The starting design is a nanobody that lays its CDR3 loop between a strand and the helices of its target, the RNA-binding protein KhpA from the Terrabacteria group.

Target sequence, possibly one domain of the protein: MKELVEYLAKSLVSQPDAVVVTEEQRGETRVYRVSVHPSDTGKVIGRHGRIAKAIRSVVSAAAHRENQQVVVDIEA

Starting binder: QVQLVESGGGLVQAGGSLRLSCAASGLIFSNYILGWFRQAPGKEREFVAAISLSGITYYADSVKGRFTISRDNSKNTQYLQMNSLKPEDTAVYYCAASTFGLYGDDDTYDYWGQGTQVTVSS

The predicted pose of the binder on its target:
């Protein structure tokens, strides 16, 4: 799951080598905290259209398979 | 069932201030990324502001410095403080919640309120 989130986050940004993913359990919810390079703030705020929808669908399907509530929190 | 309810909209003169509130039931805001969007007549819905799980805030350029998003997890409520309002801010304002942090992309928000009207007169 963490590796999937990392892979997807790297695909969204201009500086993939700066992507760091950590995980935290908050009750029944697993939080994946994604740090990106400050120059990629526009990618975090901007629209991605169908790409964003597809990424969310993949993450949701993987979370459902693991019976785990997941939040992906991307921060610049 | 999940329900997000906006309040605090209304009519205000240019230069004035309003504070919007969004209260949730059936969902615990502390586990969600929260956002505000707006839609003016004849325009596409646009991003206004968002707040991450850790409290980092993001704003559209058109509102930066004038609007402030915040949350009060103890009340399961988020807020949008709107200062120095302009006629261009006239819109229906929607609160939203997401599990995925592409803050400006409304396709990533799963839960939406019904909207509250804000009208700024000159």
């Amino acid at each position: 799951m963490k590796e999937l989130v990392e892979y997807l986050a790297k695909s969204l940004v201009s500086q993939p080598d700066a992507v760091v993913v950590t995980e935290e359990q908050r009750g029944e919810t697993r939080v994946y905290r994604v740090s990106v390079h400050p120059s990629d703030t526009g990618k975090v705020i901007g629209r991605h259209g169908r790409i964003a929808k597809a990424i969310r669908s993949v993450v949701s399907a993987a979370a459902h398979r693991e019976n785990q509530q997941v939040v992906v929190d991307i921060e610049a | 069932q999940v329900q997000l309810v906006e309040s605090g909209g209304g009519l205000v003169q240019a230069g004035g201030s309003l504070r919007l509130s969004c209260a949730a039931s059936g969902l615990i805001f502390s586990n969600y990324i929260l956002g505000w969007f707006r839609q003016a007549p004849g325009k596409e819905r646009e991003f206004v502001a968002a707040i991450s799980l850790s409290g980092i805030t993001y704003y559209a350029d058109s509102v930066k410095g004038r609007f402030t998003i915040s949350r009060d997890n103890s009340k399961n409520t988020q807020y949008l403080q709107m200062n120095s309002l302009k006629p261009e801010d006239t819109a229906v304002y929607y609160c939203a919640a997401s599990t995925f942090g592409l803050y400006g992309d409304d396709d990533t928000y799963d839960y939406w309120g019904q909207g509250t009207q804000v009208t700024v007169s000159s």

Numbering runs sequentially along each chain, without an antibody scheme. Binder T99 and G101 form backbone hydrogen bonds with target V72, while binder F100, L102 and Y103 meet nonpolar side chains. CDR2 lies along target V71, D73 and E75. All structures and binding effects here are computed and would need testing by experiment.

## Round 1: Positions 53 and 103

The binder is changed by L53Y and Y103R, and the predicted result is severe impairment. Binder L53 normally rests on target V31, V71 and D73, while binder Y103 touches and hydrogen-bonds with target V44 and I74. The variant cannot be placed reliably, and either mutation could be responsible.

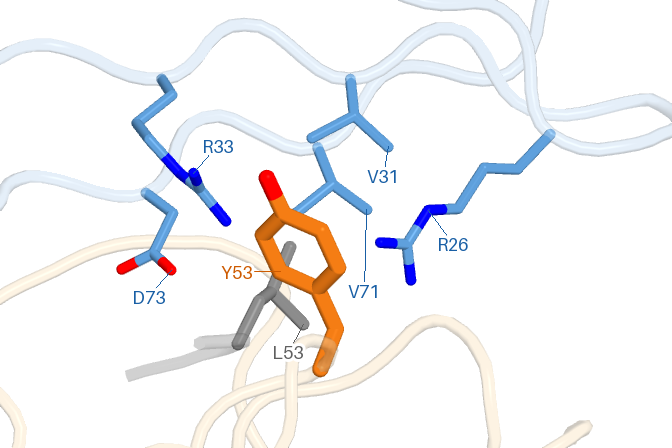
L53Y near target V31, V71 and D73, with the old side chain gray, the new one orange and target residues blue. These views use one predicted model apiece and draw its polar contacts as dashes; the text counts only contacts that most of the models share.

## Round 2: Positions 53 and 58

Relative to the best design so far, L53R with Y58S is predicted to bind far worse. Its placement is uncertain. Arginine would bring charge toward the target's valines, and serine lacks the ring that covers target I45, so both nonpolar contacts may suffer.

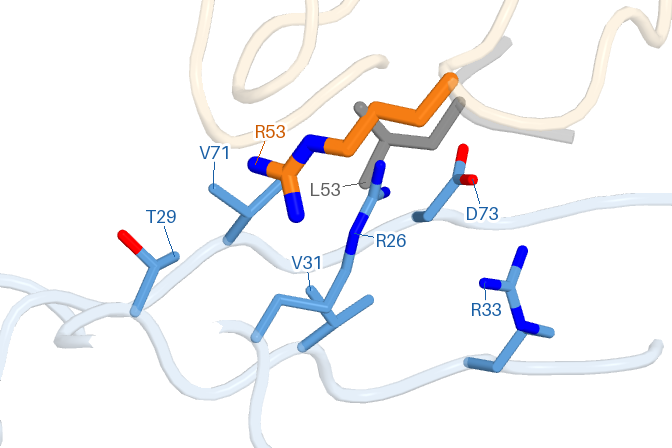
L53R, laid onto the earlier design's pose, near target R26, V31 and V71.

## Round 3: Positions 99 and 109

T99P with Y109H makes the modelled interaction much weaker. No dependable arrangement emerges. Proline lacks an amide hydrogen and could disrupt backbone pairing with target V72. Binder Y109 only grazes target R56, though its replacement may also matter.

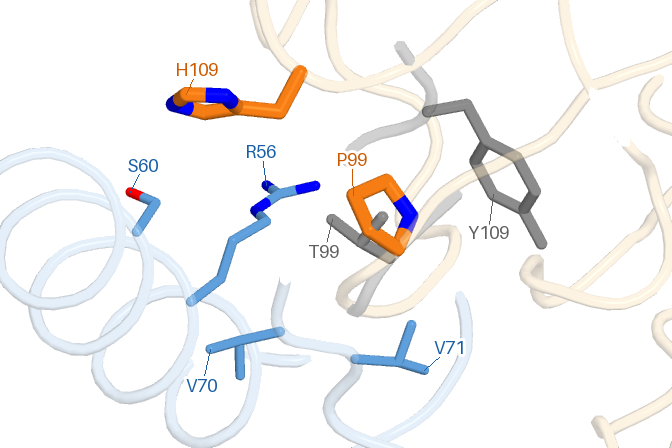
T99P and Y109H with target R56, V70 and V71.

## Round 4: Position 102

The binder with L102Y is a weaker predicted hit than the best design so far. Leucine touches target L12 and A52, whereas tyrosine exchanges L12 for V44. Binder D105 also loses its hydrogen bond to target H48. The larger, polar-tipped ring seems to fit this site less well.

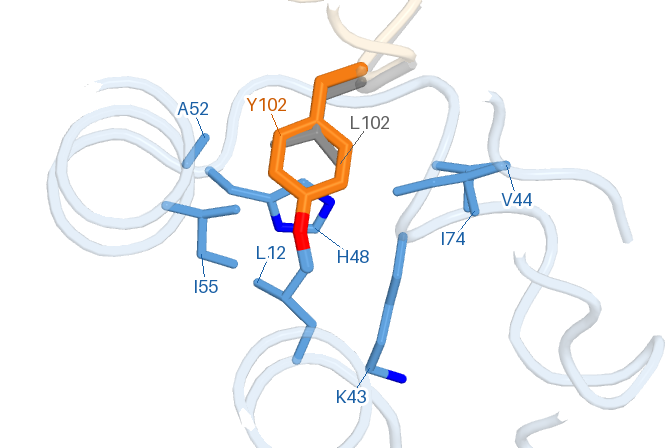
L102Y among target L12, V44, H48 and A52.

## Round 5: Position 54

S54G has essentially no expected effect on affinity. Serine hydrogen-bonds to target E75, while glycine merely brushes target R33, D73 and E75. That bond apparently contributes little, perhaps because water can substitute.

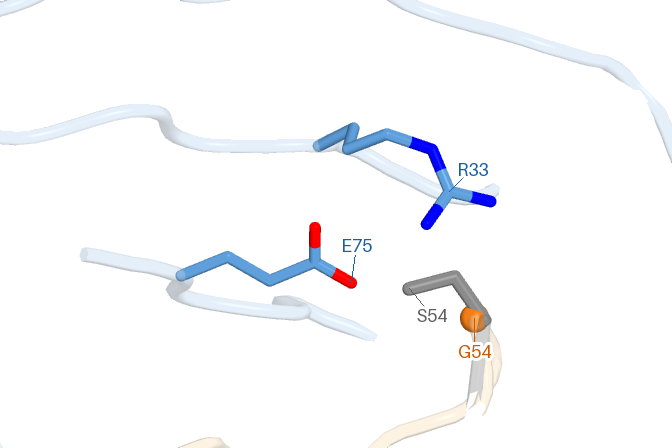
S54G beside target R33 and E75.

## Round 6: Positions 52 and 106

S52Q and D106N push predicted binding sharply downward. Glutamine gives up serine's bond to target E75, reaching target D73 and the I74 backbone instead. Neutralizing binder D106 removes its salt bridge with target R47, and binder Y103 loses nonpolar contact with target V44 and I74. The damage cannot be assigned to one mutation.

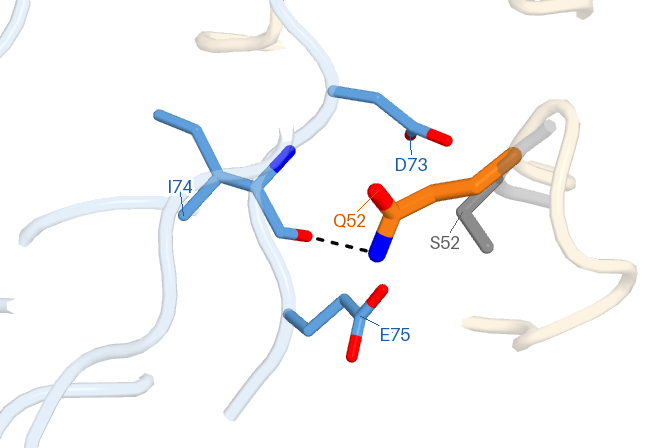
S52Q beside target D73, I74 and E75.

## Round 7: Positions 54 and 58

The binder receives S54L and Y58R, and a large impairment is predicted. Leucine trades the bond to target E75 for contact with target R33. Arginine scarcely reaches target I45 and A76, both of which tyrosine engages. Since binder S54 proves dispensable in round 5, the lost ring is a plausible cause, although leucine's bulk could contribute.

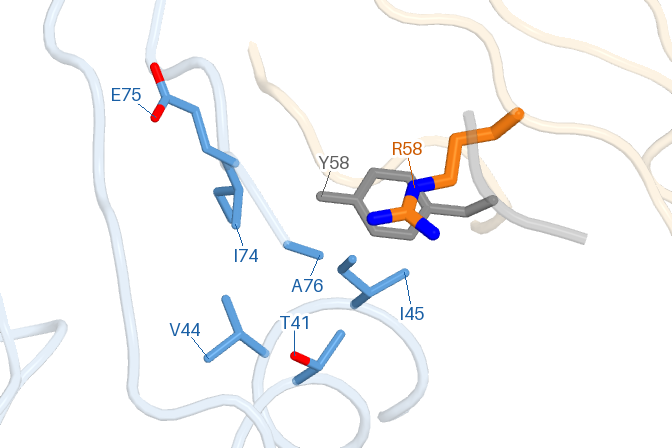
Y58R near target I45 and A76.

## Round 8: Positions 53 and 108

Relative to the best design so far, L53V with T108V is predicted to bind better. Binder V53 keeps its contacts with target V71 and D73 and exchanges V31 for R26. Binder V108 settles against target A52, which threonine hardly reaches. Several hydrogen bonds disappear and others form, so improved nonpolar fit is only a possible explanation. Both mutations are carried forward.

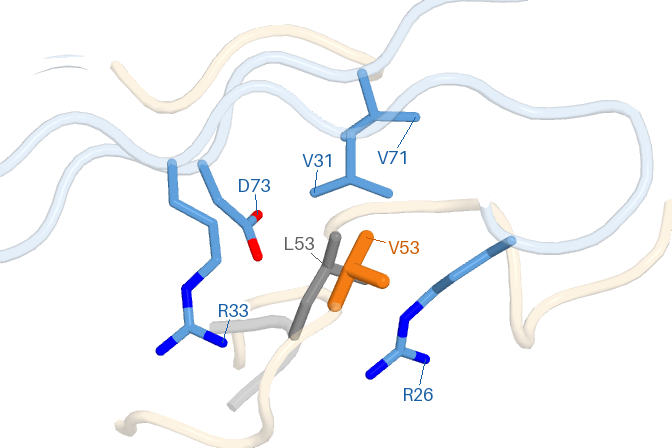
L53V among target R26, V31, V71 and D73.

## Round 9: Positions 32 and 58

Y32K with Y58F leaves the modelled interaction neither stronger nor weaker. Lysine loses binder Y32's faint contact with target Q69. Phenylalanine still covers target I45 but lacks tyrosine's hydrogen bond, now made to the target I74 backbone. The hydroxyl looks expendable, unless the mutations offset each other. Neither is kept.

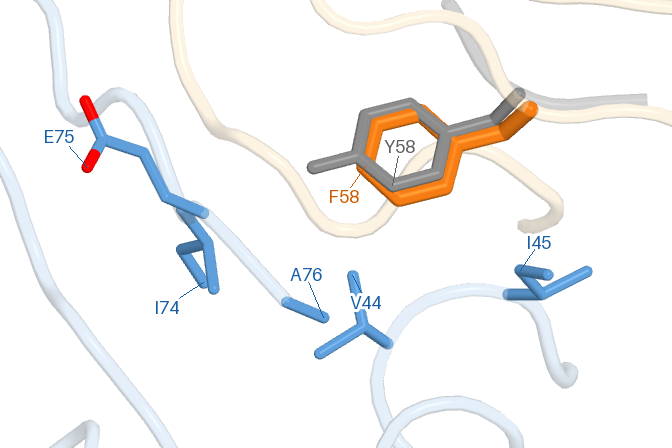
Y58F beside target I45 and I74.

## Round 10: Position 52

The binder with S52N is a stronger predicted hit than the best design so far. Serine by now only skims target D73, while asparagine sits against it. The modest extension probably fills a gap. Glutamine also reaches D73 in round 6, but with extra length and a second mutation. S52N is retained.

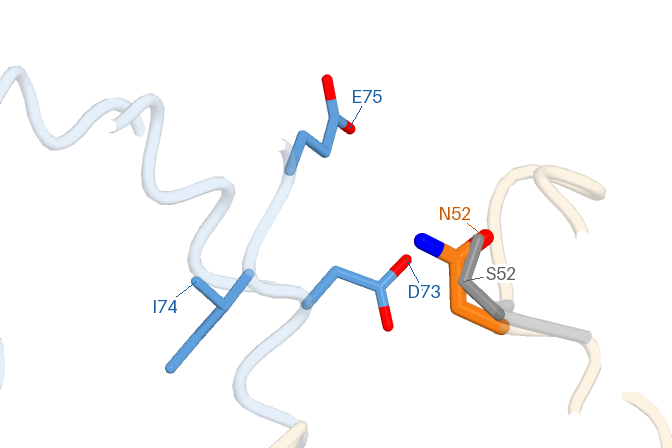
S52N beside target D73, I74 and E75.

## Round 11: Positions 56 and 58

The expected effect of I56D with Y58F on affinity is beneficial. Binder D56 gives up isoleucine's contact with target E75. Binder F58 loses tyrosine's hydrogen bond but now spans target V44, I45 and A76, and binder G104 switches its backbone pairing from target I45 to V44. The ring's broader contact may help, but Y58F brings no net gain in round 9, so neither mutation alone earns credit. Both are kept.

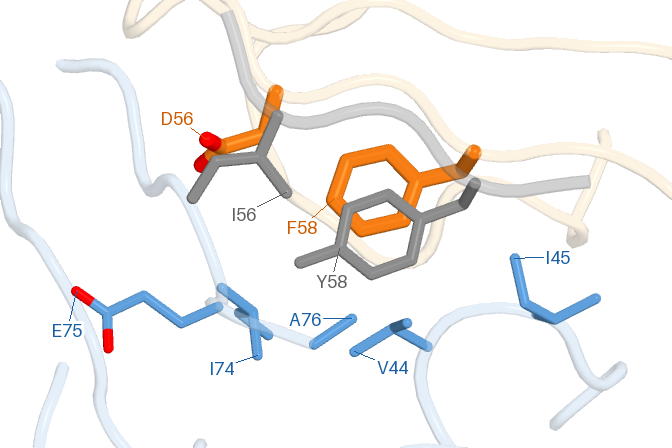
Y58F and I56D with target V44, I45, E75 and A76.

## Round 12: Positions 99 and 105

T99I and D105Y push predicted binding steeply downward. The complex becomes too uncertain to interpret. Binder T99 normally lies against target V71, while binder D105 hydrogen-bonds to the backbone of target H48 and G49. A bulky tyrosine probably cannot reproduce that grip, though isoleucine may share the blame.

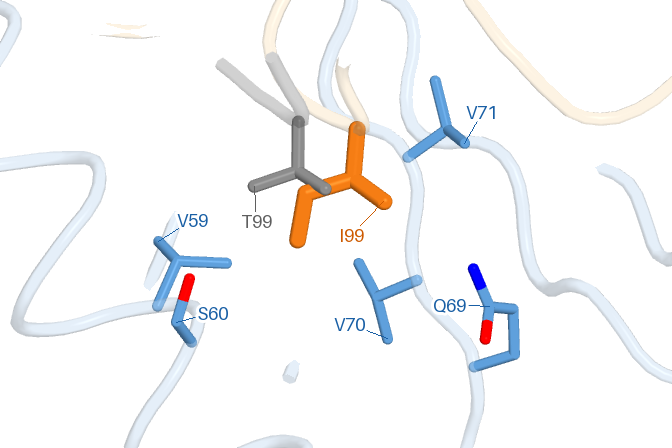
T99I near target V59, V70 and V71.

## Round 13: Positions 31 and 100

With N31D and F100L, the binder suffers a large predicted impairment. Binder D31 preserves asparagine's contacts with target T29. Binder F100, by now nestled among target L12, I55, V59, V72 and I74, gives way to a leucine that keeps only V72 and turns toward target A52, K53 and R56. The whole binder shifts, suggesting that the ring anchors it.

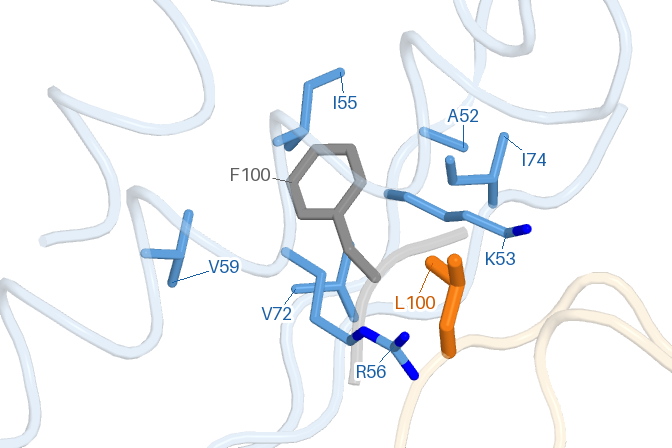
F100L among target A52, I55, R56, V59 and V72.

## Round 14: Positions 54 and 102

Relative to the best design so far, S54D with L102W is predicted to bind far worse. Aspartate replaces serine's hydrogen bonds to target R33 and D73 with salt bridges to target R26 and R33, but sits close to the like-charged D73. Tryptophan keeps target L12 and A52 while exchanging H48 for V44. Repulsion, excess bulk or both may outweigh the salt bridges.

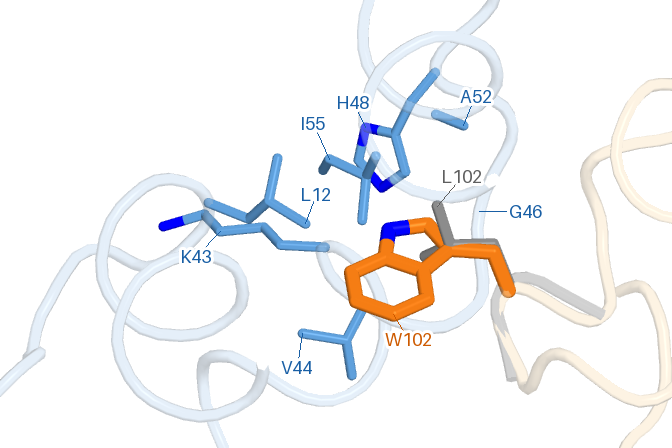
L102W among target L12, V44, H48 and A52.

## Round 15: Positions 105 and 107

D105S with D107H makes the predicted interaction much weaker. The resulting placement is unreliable. Binder D105 normally fits against the target's R47–G49 loop, and binder D107 touches target K53. Removing two negative charges plausibly suits this basic surface poorly.

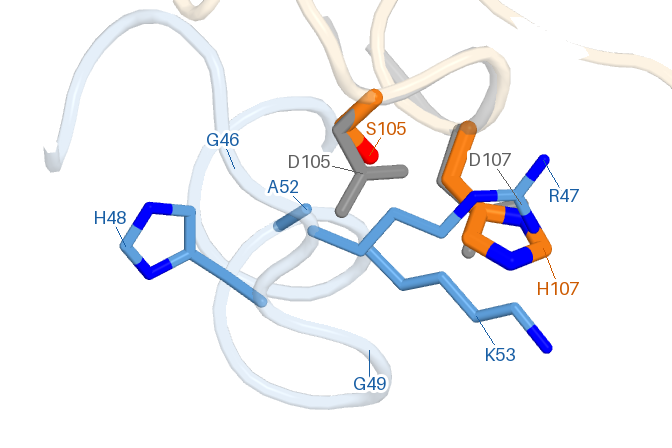
D107H and D105S, laid onto the earlier design's pose, near target R47, H48, G49 and K53.

## Round 16: Positions 31 and 58

The binder with N31H and F58K is a far weaker predicted hit. No trustworthy complex results. Histidine may disturb binder N31's bond to target T29, while lysine replaces the ring against target V44, I45 and A76 with a flexible, charged chain.

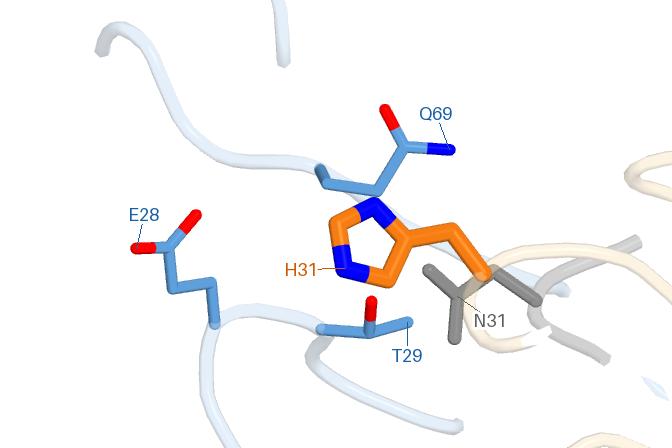
N31H near target E28, T29 and Q69.

## Round 17: Positions 33 and 99

The expected effect of I33L with T99Y is strongly detrimental. Binder I33 and T99 both rest on target V71, so reshaping one and enlarging the other could crowd that site. The variant's position is too doubtful to confirm this.

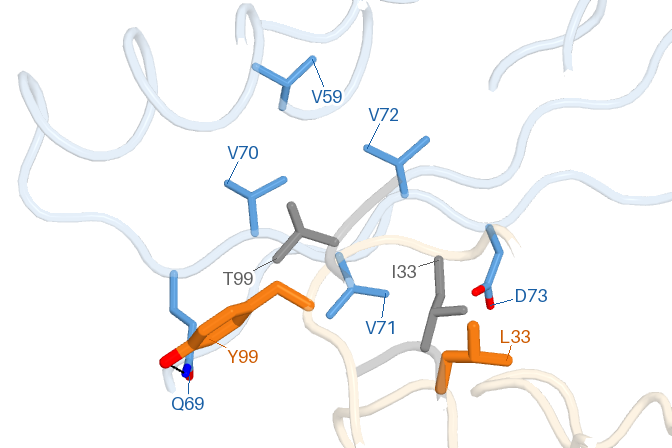
T99Y and I33L near target V71, V72 and D73.

## Round 18: Positions 99 and 100

T99Q and F100V drive predicted binding far downward. Glutamine keeps threonine's contacts with target V71 and V72 and adds a hydrogen bond to target R56. Valine abandons all of phenylalanine's nonpolar partners for target A52, K53 and R56. The binder shifts, as with F100L, again pointing to the missing ring.

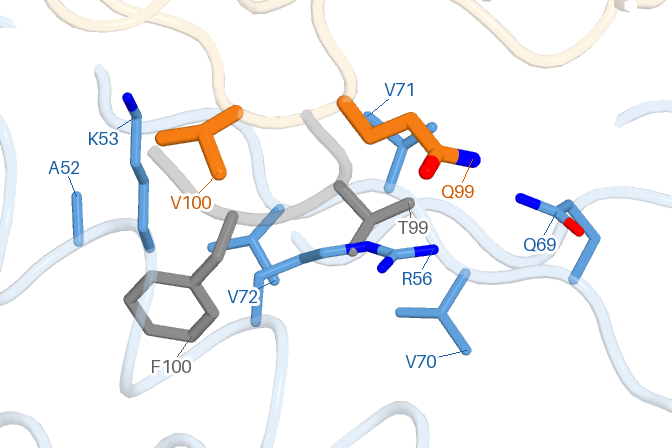
F100V and T99Q with target A52, K53, R56, V71 and V72.

## Round 19: Positions 102 and 103

The binder takes L102V and Y103G, with severe impairment predicted. It has no well-defined placement. Valine may fall short of leucine's partners, target L12, H48 and A52, while glycine removes the ring against target V44 and probably loosens the loop.

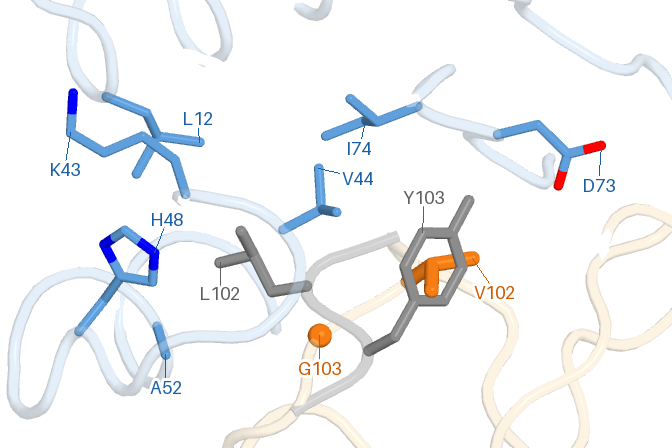
L102V and Y103G, laid onto the earlier design's pose, near target L12, V44, A52 and I74.

## The resulting design

The best design overall comes from round 11 and carries S52N, L53V, I56D, Y58F and T108V. It is predicted to bind far better than the start, with a confidently modelled interface.

Final binder: QVQLVESGGGLVQAGGSLRLSCAASGLIFSNYILGWFRQAPGKEREFVAAINVSGDTFYADSVKGRFTISRDNSKNTQYLQMNSLKPEDTAVYYCAASTFGLYGDDDVYDYWGQGTQVTVSS

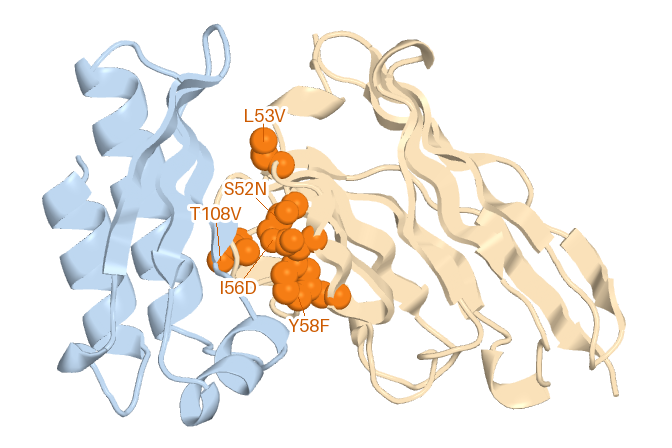
The final complex, with the target pale blue, the binder pale orange and side chains that differ from the start as orange spheres.

The predictions favor a CDR3 that pairs its backbone with target V72 and V44 and fills the nonpolar surface between strand and helices. In the binder, that means phenylalanine at 100, leucine at 102, tyrosine at 103 and a compact threonine at 99. Binder aspartates at 105, 107 and 110 complement the basic region around target R47, K53 and R56, while valine at 108 suits target A52.

In CDR2, they favor asparagine at 52 against target D73, valine at 53 against target V71, a small neutral residue at 54 and an aromatic ring at 58 over target I45. Contact with target E75 appears optional.

They disfavor shrinking binder F100, placing larger rings at 102, putting a charged or small polar residue at 58, adding negative charge at 54 and removing CDR3's acidic groups. Of these warnings, only the one against tyrosine at 102 rests on an isolated mutation, and the rest are inferred from pairs.